Interviewer: The target is the antitoxin Xre/MbcA/ParS-like toxin-binding domain-containing protein from Caulobacter henricii.

Target sequence: MRTMSRCMNADLDQAHDAELLLASGRALSGSELASTVQQIADRSGDILGSKEHAYTWLQSHLIPAFGGKTAQQIIAQGWGQAILDYLDELRYGGRG

Starting nanobody, numbered sequentially: QVQLQESGGGLVQAGGSLRLSCAASGRTYRTYVMGWFRQAPGKEREFVAAVSLVVDETYYADSVKGRFTISRDNAKNTVFLQMNSLKPEDTAVYYCAGRAGWGISKTAEEYIYWGKGTQVTVSS

This is the structural model for those sequences.
Amino acid sequence: MRTMSRCMNADLDQAHDAELLLASGRALSGSELASTVQQIADRSGDILGSKEHAYTWLQSHLIPAFGGKTAQQIIAQGWGQAILDYLDELRYGGRG
Amino acid sequence: QVQLQESGGGLVQAGGSLRLSCAASGRTYRTYVMGWFRQAPGKEREFVAAVSLVVDETYYADSVKGRFTISRDNAKNTVFLQMNSLKPEDTAVYYCAGRAGWGISKTAEEYIYWGKGTQVTVSS
């Protein structure tokens, strides 16, 4: 709970601070970005073929819904939750 | 709970300009799109403009393309609508809205956070 709660805790009992309402979470780079991409890949093999294919997809596939950026680029900007939500939509056939 | 507060409305002559602001406060985890809608008396609420906070892509209703510009200032947690070359048919209450989905939507039902609105009146 620590990482999730700490990253989002600007919003606990007060405004989710102006930053979180209209801004991304924390920007990532280097080994932290690589680790985060790998963690998302490990959870995405079911819809992207395999964990290895998921990792490659996150790094290299240009996603039209995200302006032609890769998932890794979006994650690096702190929008990893948007990628998780996108993958959930693919997994469950859209919103319904 | 999320609060959106619009400001910058008022009375302006046709051909004039106004800049609307939408200040956001409160608690949210997943607001990826901010938009503007408007409602004239006796009409249904209609889409005006939206911006993806994730990729900074914008989309506009045809009736306002080239005249209106949506933008944001993340440091101040504020979204703006710059309205130029205003026409009497732009007269409406303008609402700021926030969407939790990752994509742009013109459908008001897709937006879950709403401001109270600010009146814009364009005289001929």
């Amino acid at each position: 709970m620590r990482t999730m709660s700490r990253c989002m805790n600007a919003d606990l009992d007060q405004a989710h601070d102006a930053e979180l309402l209209l801004a991304s979470g924390r920007a990532l780079s280097g080994s932290e970005l690589a680790s985060t991409v790998q963690q998302i890949a490990d959870r995405s093999g079911d819809i992207l073929g395999s964990k290895e294919h998921a990792y490659t997809w996150l790094q290299s596939h240009l996603i039209p819904a995200f302006g032609g950026k890769t998932a890794q680029q979006i994650i690096a900007q702190g929008w990893g939750q948007a990628i998780l939500d996108y993958l959930d939509e693919l997994r469950y056939g859209g919103r319904g | 709970q999320v609060q959106l507060q619009e400001s910058g409305g008022g009375l302006v002559q046709a051909g004039g300009s106004l800049r609307l602001s939408c200040a956001a406060s409160g608690r949210t985890y997943r607001t990826y799109v901010m938009g503007w809608f408007r409602q004239a008396p006796g009409k249904e609420r209609e889409f005006v403009a939206a911006v993806s906070l994730v990729v900074d892509e914008t989309y506009y209703a045809d009736s306002v393309k080239g005249r209106f510009t949506i933008s944001r200032d993340n440091a101040k947690n504020t979204v703006f609508l710059q309205m130029n070359s205003l026409k009497p048919e732009d007269t409406a209450v303008y609402y700021c809205a926030g969407r939790a989905g990752w994509g742009i939507s013109k459908t008001a039902e897709e937006y879950i956070y709403w401001g109270k609105g600010t009146q814009v009146t364009v005289s001929s």

Designer: All structures and outcomes here are computed predictions of the binding interface, not measurements.

Interviewer: What does V55T do in the binder's CDR2?

Designer: Predicted affinity is essentially unchanged. The pose shifts, but threonine rests against the target's F66 as valine does, so this contact seems to tolerate a hydroxyl. The starting design remains the template.

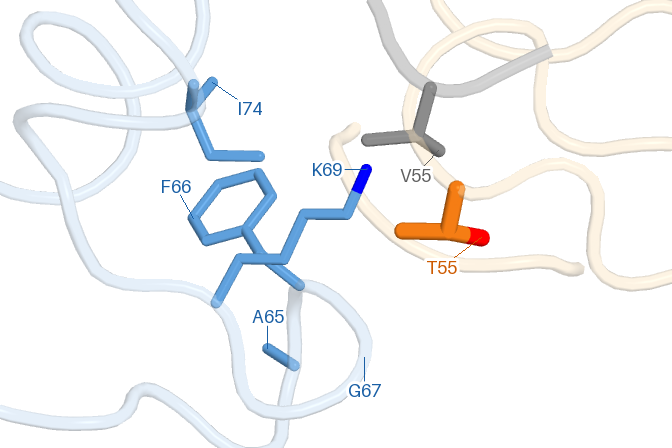
V55T near target F66 and K69, with the old side chain gray, the new one orange and target residues blue. Dashes in these pictures mark polar contacts in a single prediction; the text counts only contacts that most of the models share.

Interviewer: What about V54I and V55S, with S105T in CDR3?

Designer: Predicted affinity is much higher, and this variant becomes the template. I54 keeps valine's contacts with target F66, I74 and W79 and adds a hydrogen bond to the backbone of K69. S55 still touches F66, while position 105 has no steady contact before or after. The pose shifts, and binder K76 now meets target G25, hydrogen-bonding to its backbone. Isoleucine may fill the hydrophobic patch better, but this variant cannot separate the substitutions.

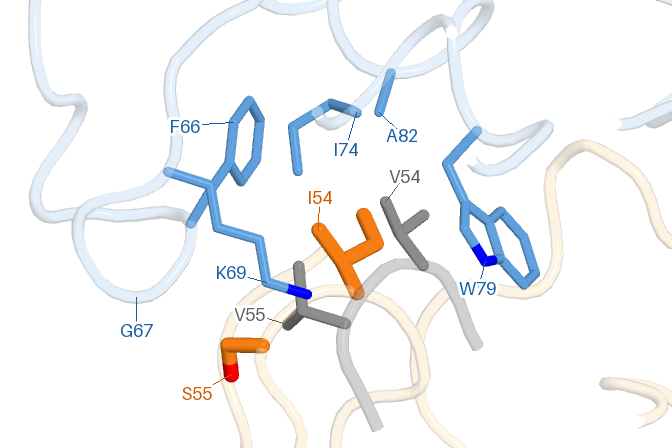
V54I and V55S near target F66, K69, I74 and W79.

Interviewer: And R30L, in CDR1?

Designer: By the model, it is far less likely to bind, and no reliable pose emerges. In the template, R30 lies against target Q81 and forms a salt bridge with D85. Leucine cannot supply that charge, which probably contributes.

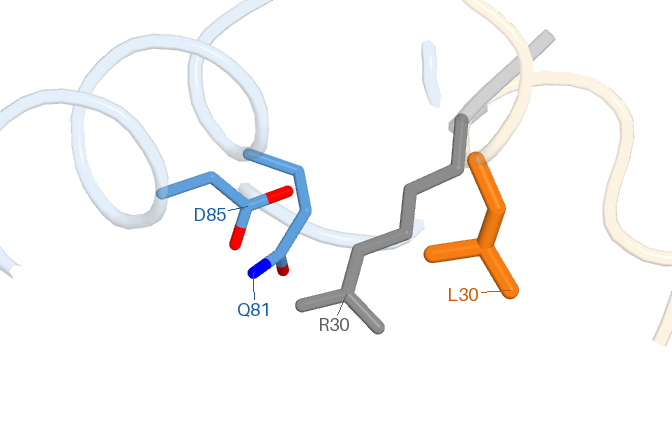
R30L beside target Q81 and D85.

Interviewer: How does G103T fare in CDR3?

Designer: It is predicted to improve binding and joins the template. Neither residue touches the target steadily, but binder Y32 gains a hydrogen bond to the backbone of target Q81. Replacing a flexible glycine may steady the loop, though the contacts don't establish that.

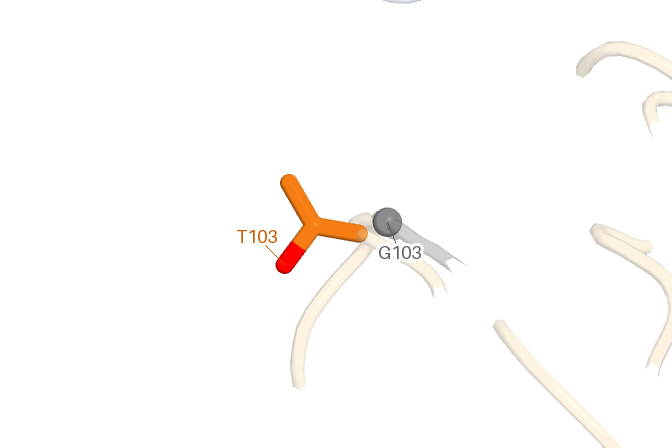
G103T, with no target residue close enough to be drawn.

Interviewer: Suppose Y29F, R30Y and S55G come together?

Designer: Predicted affinity is much lower, with no dependable pose. The variant removes the hydroxyl from Y29, which sits against target A23 and Q81, the charge that pairs with D85, and the side chain touching F66. Losing arginine is a plausible cause, but the others may share the blame.

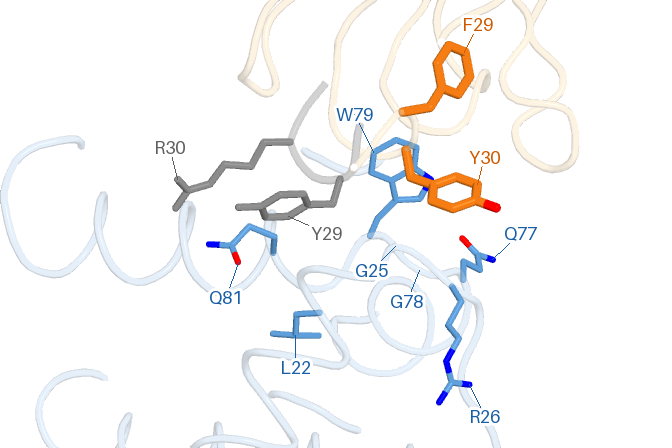
Y29F and R30Y laid onto the template's pose, near target G25, W79 and Q81.

Interviewer: What happens with R30Y, T31I and Y32L?

Designer: They are predicted to impair binding severely, and the model cannot place the binder with confidence. Binder T31 only grazes target W79, but Y32 lies against W79 and A82 and hydrogen-bonds to D85 and the backbones of Q81 and A82. Leucine has neither its ring nor its hydroxyl. With R30 also replaced, D85 loses both polar partners, which may explain the result.

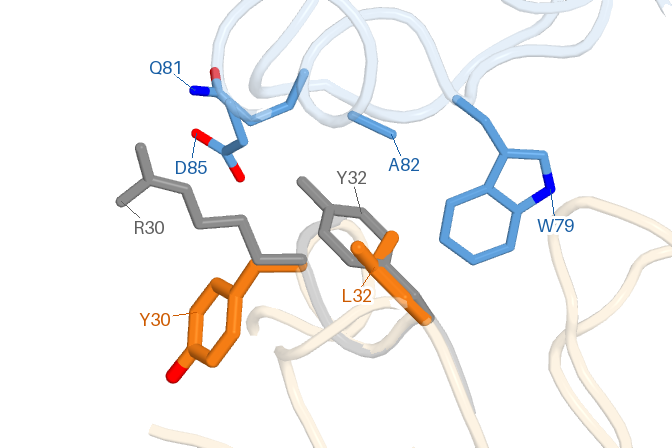
Y32L and R30Y laid onto the template's pose, near target W79, Q81, A82 and D85.

Interviewer: And Y29V alone?

Designer: Predicted affinity is lower. Valine still touches target A23 and Q81, so the partners alone don't explain it. Presumably it covers less of their surface than tyrosine's ring.

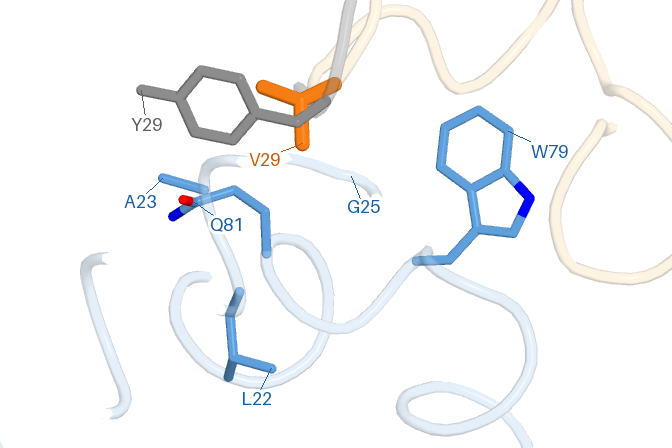
Y29V near target A23 and Q81.

Interviewer: What does L53I do in CDR2?

Designer: This variant is much less likely to bind, by the model. Isoleucine still meets target W79 but loses leucine's backbone hydrogen bond to it. Bonds from binder Y32 and K76 to the backbones of target Q81 and G78 also go. Binder Y29 gains contact with target L20, and R30 a salt bridge with E19, evidently without compensating. Branching next to the backbone may disturb how the loop sits.

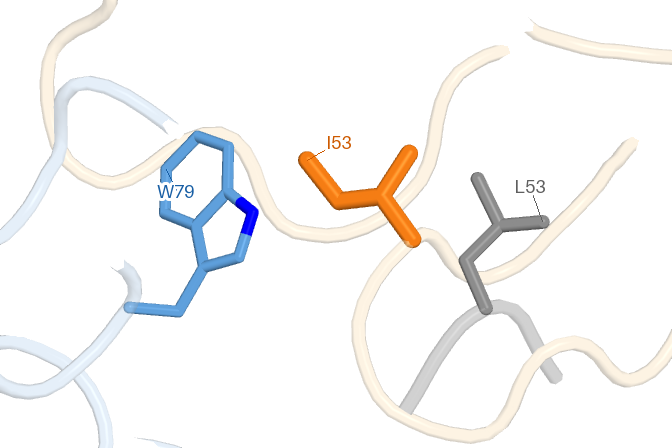
L53I beside target W79.

Interviewer: What about the reversion I54V?

Designer: Predicted affinity is far lower. Valine keeps target F66, I74 and W79 and the backbone bond to K69, and even touches A82, so no missing contact accounts for it. Isoleucine's extra carbon probably gives a snugger fit. This also suggests that V54I contributes to the earlier gain.

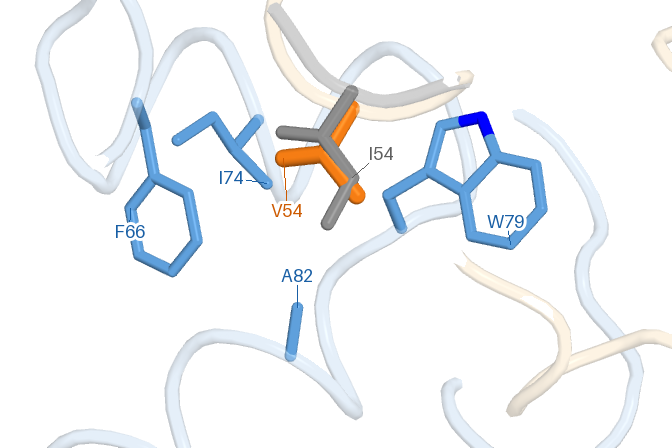
I54V among target F66, I74, W79 and A82.

Interviewer: How do R30K, T31H and Y32F fare?

Designer: Together they are predicted to impair binding greatly, and the pose is different. K30 rests on target W79 and makes no salt bridge with D85, despite its charge. F32 touches D85 but loses tyrosine's hydrogen bonds and its packing against W79 and A82. H31 now meets target W79, Q81, A82 and D85, hydrogen-bonding to the last, which apparently cannot replace the original arrangement. The template stays.

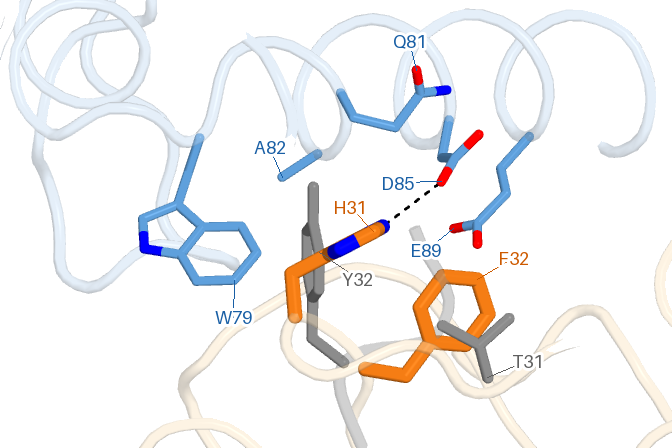
Y32F and T31H near target W79, Q81, A82 and D85, with the old binder laid onto the new pose.

Interviewer: And S52Q, in CDR2?

Designer: By the model, it is more likely to bind, and it becomes the template. Serine makes no steady contact, whereas the longer glutamine hydrogen-bonds to the backbone of target A65, plausibly adding an anchor. Meanwhile binder L53 loses its backbone bond to target W79, and binder K76 its bonds to G25 and G78. Those bonds therefore look dispensable, and their loss alone is unlikely to explain L53I.

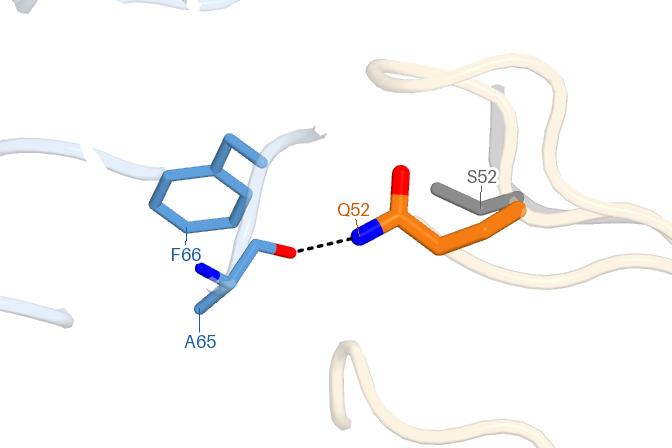
S52Q near target A65 and F66.

Interviewer: What does R30M do?

Designer: Predicted affinity is lower. Methionine keeps the contact with target Q81 but loses the salt bridge to D85. Its flexible chain may mimic arginine's stalk better than leucine does, although the templates differ. Both results point to the value of the charged tip.

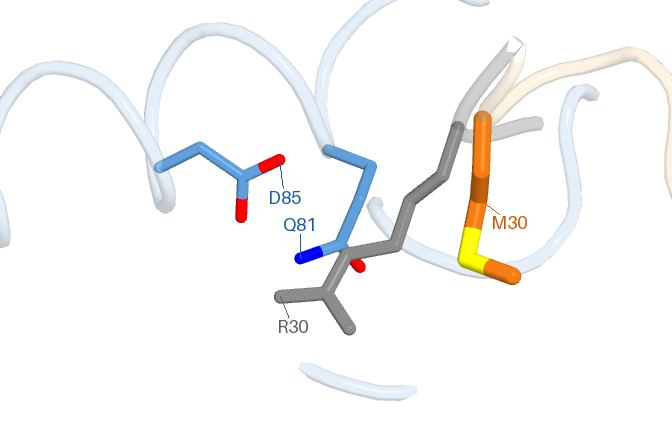
R30M beside target Q81 and D85.

Interviewer: What about W102K in CDR3?

Designer: The model makes binding far less likely and finds no convincing pose. Binder W102 spreads across target F66, D85, Y86 and E89. Lysine might seem to suit the two acids, but it lacks the broad ring that probably matters beside the aromatic residues.

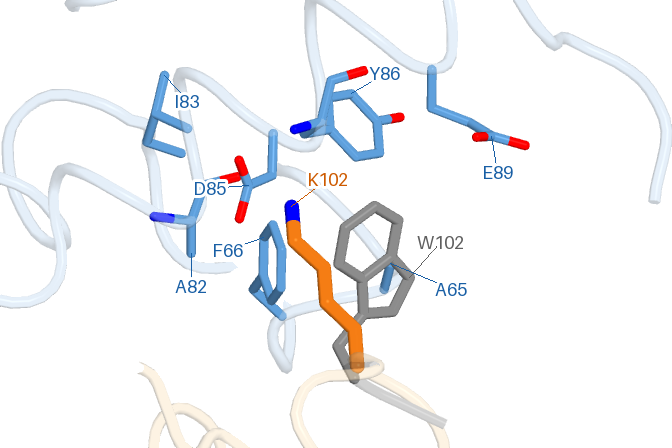
W102K laid onto the template's pose, near target F66, D85, Y86 and E89.

Interviewer: And R30T, L53V and W102F together?

Designer: Predicted affinity falls sharply. T30 loses the salt bridge to target D85 and only brushes W79 and Q81. V53 still meets W79, and F102 keeps tryptophan's partners while adding A82. Binder Y29 gains contacts with target S24 and G25 and a hydrogen bond to A23's backbone. The lost charge, the branching at 53 and the smaller ring could each contribute.

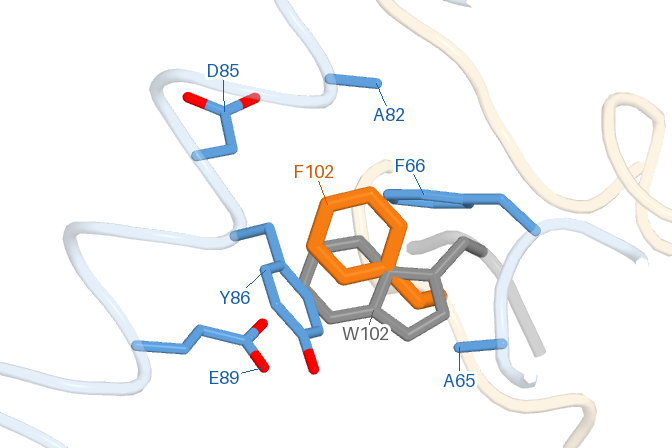
W102F near target F66, A82, D85, Y86 and E89.

Interviewer: How does I54T fare?

Designer: It is predicted to impair binding heavily, leaving no trustworthy pose. Threonine is smaller than isoleucine and would bring a hydroxyl to the hydrophobic patch of target F66, I74 and W79. Taken with valine, this suggests the site wants both bulk and nonpolar character.

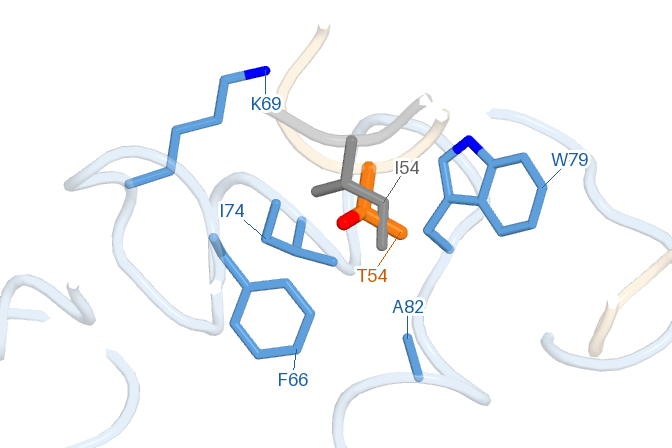
I54T near target F66, K69, I74 and W79.

Interviewer: What happens with T28L, Y29W and L53R?

Designer: Predicted affinity is much lower, so the template stays. Position 28 loses its faint contact with target W79, while W29 keeps A23 and Q81. R53 still lies against W79, which binder N74 now touches too. A charge in leucine's place or a bulkier ring at 29 may fit poorly, but the contacts don't settle the cause.

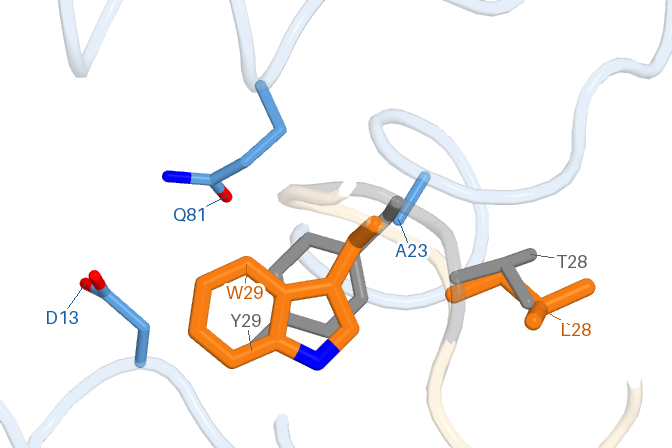
Y29W and T28L near target D13, A23 and Q81, with the old binder laid onto the new pose.

Interviewer: Which design is best overall?

Designer: The one carrying S52Q, V54I, V55S, G103T and S105T. Its predicted affinity is much higher than the starting design's, and its interface is modelled with confidence.

Final sequence: QVQLQESGGGLVQAGGSLRLSCAASGRTYRTYVMGWFRQAPGKEREFVAAVQLISDETYYADSVKGRFTISRDNAKNTVFLQMNSLKPEDTAVYYCAGRAGWTITKTAEEYIYWGKGTQVTVSS

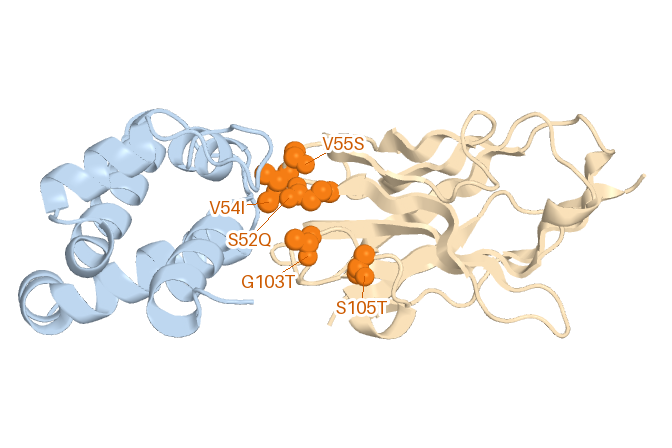
The final complex, with the target pale blue, the binder pale orange and side chains that differ from the start as orange spheres.

Interviewer: What does this target want from a binder?

Designer: The predictions favor nonpolar packing on target F66, I74 and W79, with polar partners for D85. In CDR2, that means isoleucine at 54, leucine at 53 against W79, and glutamine at 52 reaching A65's backbone. Position 55 appears to accept a small polar residue.

In CDR1, they favor arginine at 30 for the D85 salt bridge and tyrosine at 29 against A23 and Q81. Tyrosine at 32 supplies both packing and hydrogen bonds, though it is never changed alone. In CDR3, they favor tryptophan at 102 across target F66 and Y86, with threonine at 103 helping, seemingly indirectly.

They argue against removing the charge at 30, shrinking 29 or 54, putting a polar residue at 54, branching near the backbone at 53, and trading the ring at 102 for lysine. Even a conservative substitution that keeps the same neighbors can cost much predicted affinity.